The target was the ArnR1-like winged helix-turn-helix domain-containing protein from the TACK group.

Target sequence: MKKYRSKLKIMSDMLSIIASEGRAGPTKIMYGANLSHERLVRYLNELEERGLIKEVKVEERSFYELTDKGSSFLTELRKLEAFAKAFGVEL

Starting nanobody binder, numbered sequentially along the chain: DVQLQESGGGLVQAGGSLRLSCAASGSTSSIEAMGWWRQAPGKEREFVARIKSDGDTGLADSVKGRFTISIDSAENTLALQMNRLKPEDTAVYYCFAYSWLLYWGQGTQVTVSS

Nothing here was measured: every structure and outcome is a computed prediction.

The binder variant p.Lys52Asp/p.Leu102Thr was predicted to bind far more weakly than the starting design. Lys52, in CDR2, had formed a salt bridge with target Glu21, while Leu102, in CDR3, had rested against target Ala19, Ser71 and Leu74. The variant could not be placed reliably on the target. Charge repulsion and lost hydrophobic packing were both plausible causes, but could not be separated.

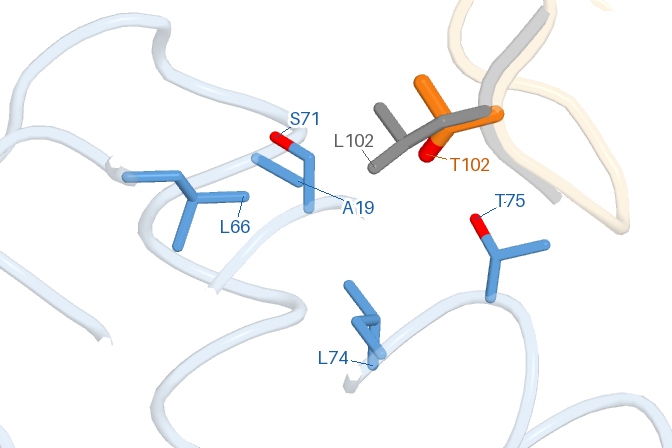
Binder p.Leu102Thr, overlaid on the earlier pose, with the old side chain gray, the new one orange, and target residues including Ala19, Ser71 and Leu74 blue. Here and below, any dashes link polar atoms that lie close in one sampled model; some don't hold up in repeat predictions, and the text doesn't count them.

Next, p.Arg50Asn/p.Leu101Val came out far behind the start in the prediction. In CDR2, Arg50 had held target Glu21 through a salt bridge and a hydrogen bond to its backbone; in CDR3, Leu101 had leaned on target Arg78. No dependable binding mode emerged. Short, neutral asparagine probably could not replace arginine, although valine may have contributed.

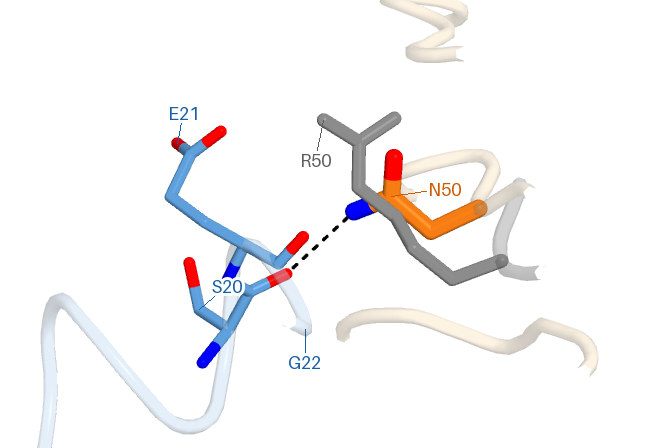
Binder p.Arg50Asn beside target Ser20, Glu21 and Gly22.

With p.Tyr98Asp/p.Ser99Ala in CDR3, the modelled interface improved. Tyr98 had covered target Ser16, Ala19 and Ser20 and hydrogen-bonded to target Arg78; Asp98 instead formed a salt bridge with that arginine. Position 99 made no lasting contact before or after. In the framework, Trp37 gained contact with target Gly22 and Phe47 a backbone hydrogen bond with target Glu65, while binder Leu101 left target Arg78. Charge pairing was a plausible explanation, though this variant isolated neither substitution. Both were carried forward.

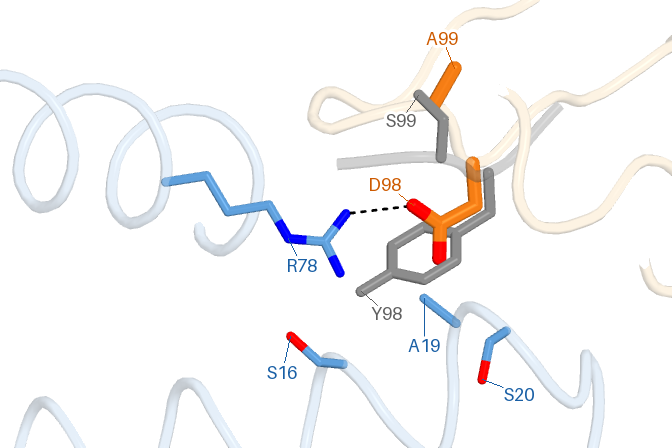
Binder p.Tyr98Asp/p.Ser99Ala with target Ser16, Ala19, Ser20 and Arg78.

The variant p.Arg50Tyr/p.Leu102His was predicted to bind much more weakly than the best design so far. It removed the Arg50 salt bridge to target Glu21 and put a polar ring where Leu102 had met target Ser71 and Leu74. Either change could have been costly, and the variant's position was too uncertain to assign new contacts.

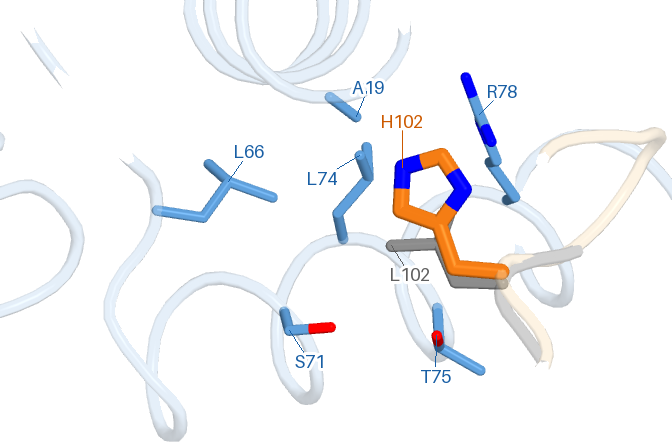
Binder p.Leu102His, overlaid on the earlier pose, near target Ala19, Ser71 and Leu74.

After p.Phe96Leu in CDR3, the modelled interface deteriorated. Phe96 had only grazed target Ala19, and leucine made no persistent contact. So small a loss explained little; the ring may also have supported neighbouring binder residues.

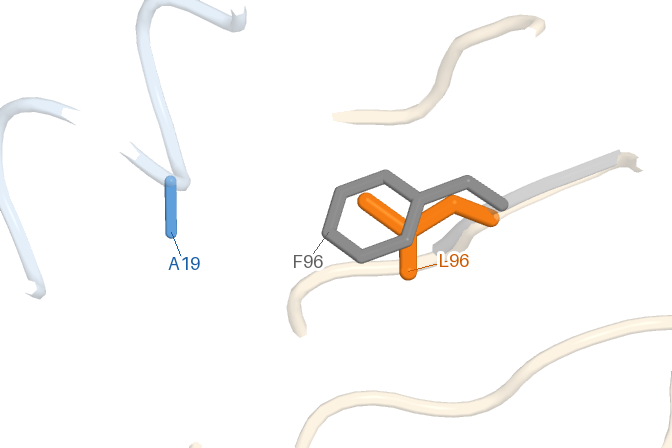
Binder p.Phe96Leu near target Ala19.

The substitution p.Leu101Ser came out far behind in the prediction. Leu101 had by then settled against target Lys79, whereas serine found no steady partner. Binder Ala33 gained contact with target Ser20, but binder Phe47 lost its backbone hydrogen bond with target Glu65. Lysine has a long hydrocarbon stem, which serine was probably too small and polar to cover.

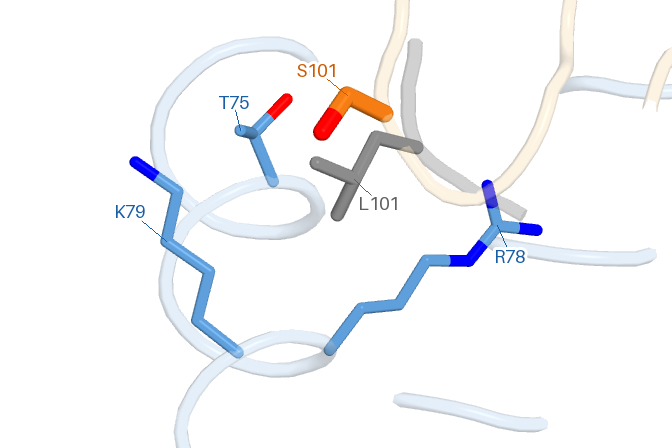
Binder p.Leu101Ser with target Thr75, Arg78 and Lys79.

At the same position, p.Leu101Arg was predicted to bind far more weakly. Leucine's packing against target Lys79 gave way to a complex with no reliable arrangement. Arginine offered length, but its positive charge was probably unwelcome beside target Arg78 and Lys79.

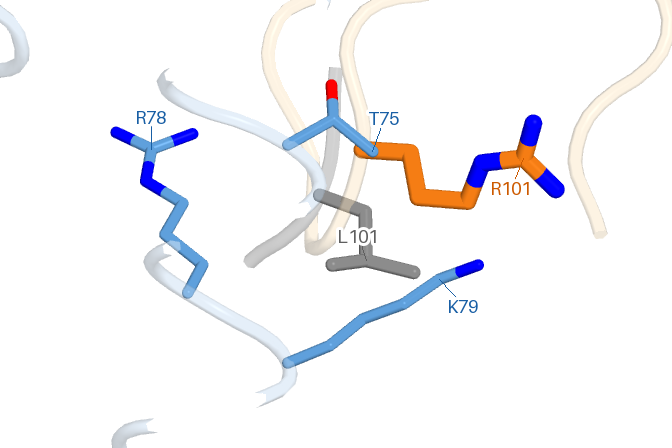
Binder p.Leu101Arg with target Thr75, Arg78 and Lys79.

With p.Phe96Ile, the modelled interface deteriorated sharply. Phe96 had lightly touched target Ala19, and the variant could not be positioned with confidence. That contact did not explain why isoleucine fared worse than leucine; branching close to the backbone may have fitted poorly within the binder.

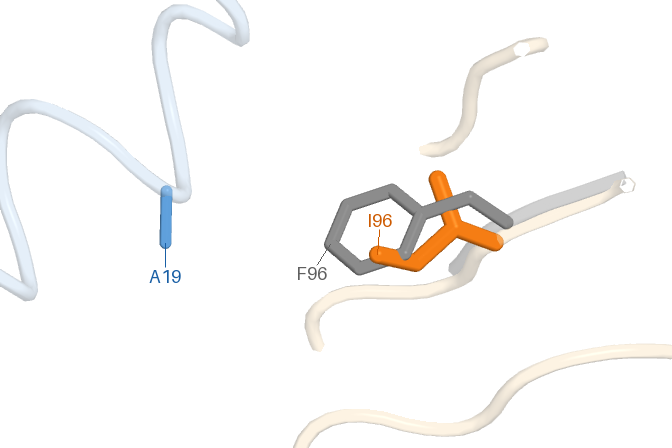
Binder p.Phe96Ile near target Ala19.

In CDR1, p.Glu32Ile was predicted to bind more tightly and was kept. Glu32 had made no consistent contact, while isoleucine brushed target Ser20. Binder Ala33 also came to rest on that serine, although binder Phe47 lost its backbone hydrogen bond with target Glu65. Exchanging a charged side chain for a nonpolar one may have helped the loop settle against the target helix.

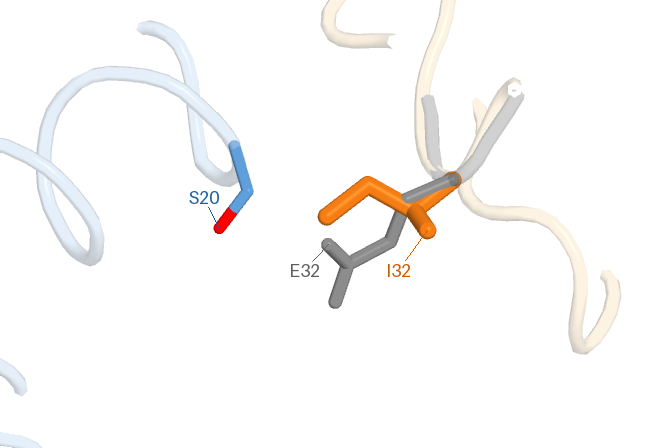
Binder p.Glu32Ile beside target Ser20.

The reversion p.Asp98Tyr came out far behind the best design so far in the prediction. Tyrosine again covered target Ser16, Ala19 and Ser20, with hydrogen bonds to target Ser16 and Arg78, but the salt bridge was gone. Binder Trp37 and Trp100 also lost contact with target Gly22 and Ala82, respectively. This variant isolated position 98 and suggested that charge pairing mattered more there than broad contact.

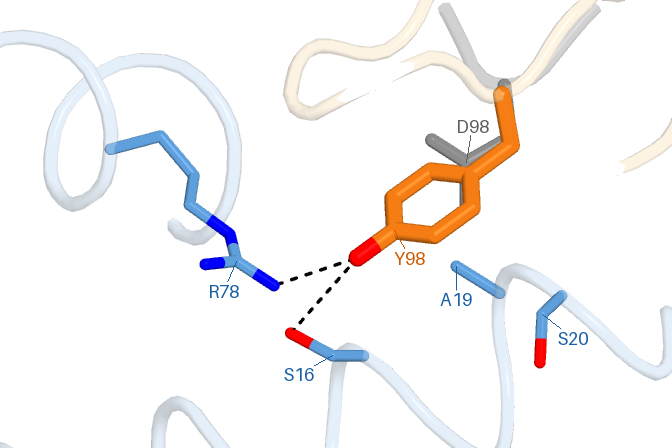
Binder p.Asp98Tyr with target Ser16, Ala19, Ser20 and Arg78.

For p.Leu102Gln, the prediction was weaker binding. Leucine had contacted target Ser71 and Leu74, while glutamine kept only the latter, and binder Trp100 parted from target Ala82. A polar amide probably suited this partly hydrophobic patch less well.

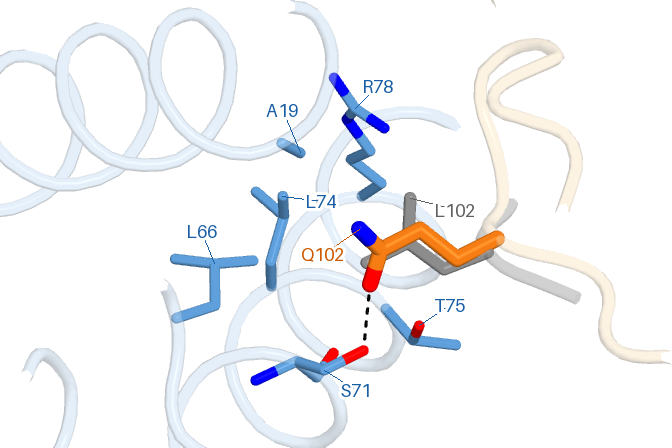
Binder p.Leu102Gln near target Ala19, Ser71 and Leu74.

With p.Lys52Arg/p.Leu101Ile, the modelled interface deteriorated. Arg52 preserved the salt bridge to target Glu21, and Ile101 kept contact with target Lys79 while adding target Thr75. Binder Asp56 was also no longer close to the like-charged target Glu21. These apparently harmless changes did not explain the result, and neither substitution could be singled out.

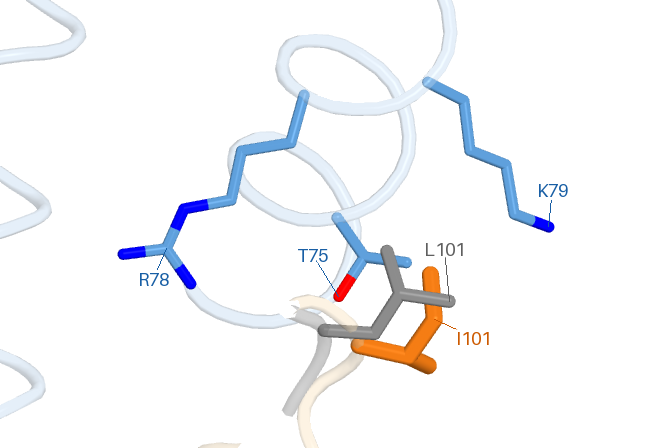
Binder p.Leu101Ile with target Thr75, Arg78 and Lys79.

The CDR3 substitution p.Trp100Glu was predicted to bind far more tightly and was carried forward. Tryptophan had made a backbone hydrogen bond with target Arg78 and lain against target Ala82; glutamate merely skimmed that arginine. The new contacts appeared elsewhere: binder Asp98 packed against target Ser20 and hydrogen-bonded to its backbone, and binder Phe47 regained its backbone bond with target Glu65. Removing bulk may have let the loop seat better, while negative charge probably complemented target Arg78 and Lys79.

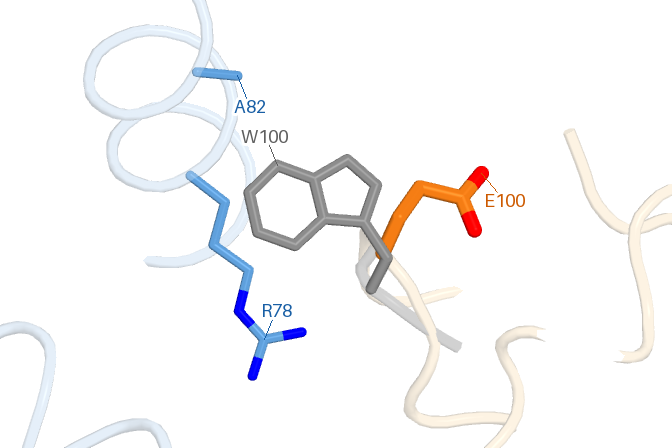
Binder p.Trp100Glu with target Arg78 and Ala82.

Against this best design so far, p.Lys52Leu came out far behind in the prediction. The salt bridge to target Glu21 was replaced by glancing contacts with target Ser20 and Glu21. As a lone substitution, it supported the inference that position 52 needed positive charge.

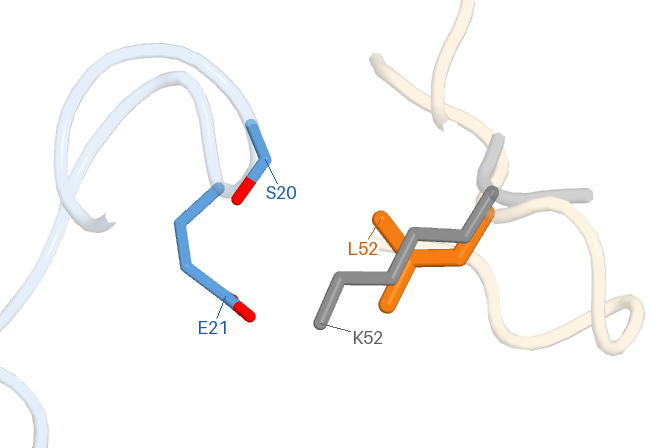
Binder p.Lys52Leu beside target Ser20 and Glu21.

The variant p.Ala99Tyr was predicted to bind more weakly. Both residues made a backbone hydrogen bond with target Arg78, so the ring added no contact, and binder Phe47 lost its backbone bond with target Glu65. The extra bulk may have shifted the binder indirectly.

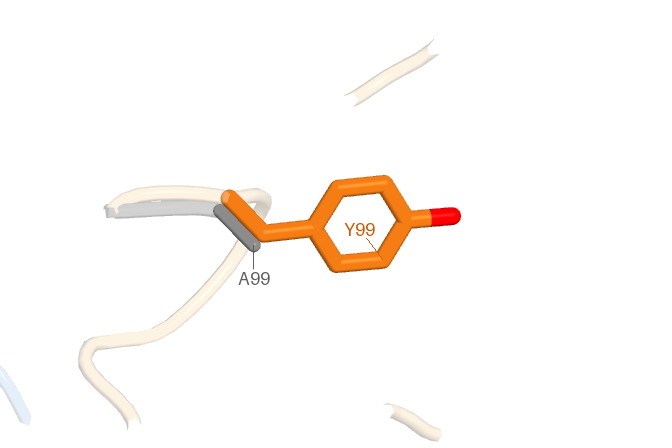
Close-up of binder p.Ala99Tyr.

The pair p.Phe96Met/p.Leu101Ile came out about level in the prediction and was not adopted. Phe96 by then lay against target Ala19, which methionine only just reached, while Ile101 matched leucine's contacts with target Thr75 and Lys79. Binder Trp37 lost contact with target Glu65, and binder Trp104 its hydrogen bond to target Ser71. Flexible methionine may have imitated phenylalanine better than the branched residues had, although compensation between the two substitutions remained possible.

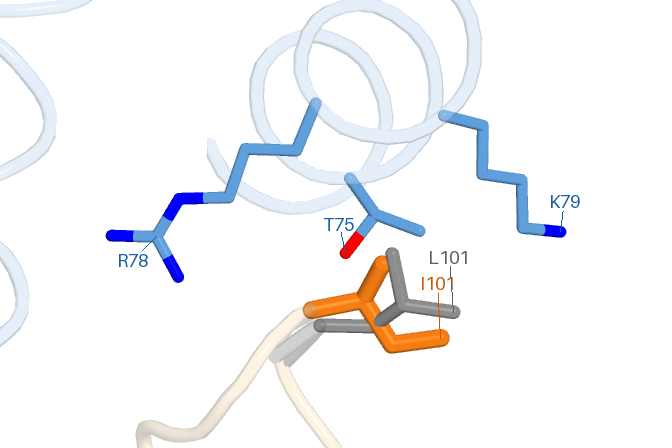
Binder p.Leu101Ile beside target Thr75, Arg78 and Lys79.

The best design overall, p.Glu32Ile/p.Tyr98Asp/p.Ser99Ala/p.Trp100Glu, was predicted to bind far more tightly than the start, with a confidently modelled interface.

Final sequence: DVQLQESGGGLVQAGGSLRLSCAASGSTSSIIAMGWWRQAPGKEREFVARIKSDGDTGLADSVKGRFTISIDSAENTLALQMNRLKPEDTAVYYCFADAELLYWGQGTQVTVSS

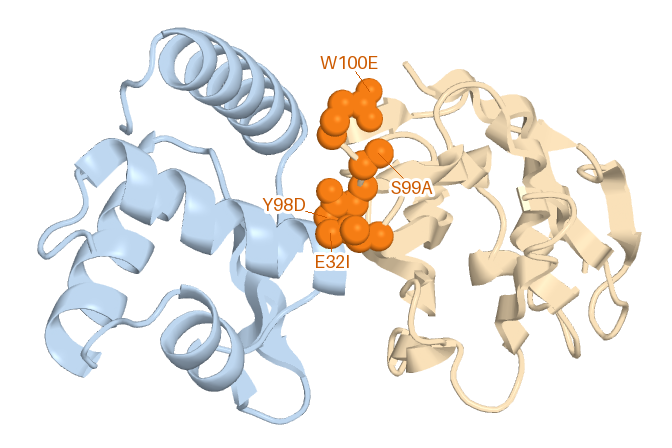
The whole final complex, with the target pale blue, the binder pale orange and the side chains that differ from the start as orange spheres.

Taken together, the predictions favored a binder that matched the target's local charges: Arg50 and Lys52 facing target Glu21, and Asp98 and Glu100 near target Arg78. They favored nonpolar side chains alongside these: Ile32 and Ala33 by target Ser20, Phe96 on target Ala19, Leu101 on target Thr75 and Lys79, and Leu102 on target Ser71 and Leu74.

The framework was never varied but carried much of the modelled interface. Its Glu44 and Arg45 paired with target Lys54 and Asp68, respectively, while its aromatic Trp37 and Phe47 covered target Gly22 and Glu65.

The predictions argued against removing positive charge opposite target Glu21 and, within the binder, against large aromatic residues at 98 to 100, branched aliphatic residues at 96, and polar or charged replacements for the leucines at 101 and 102.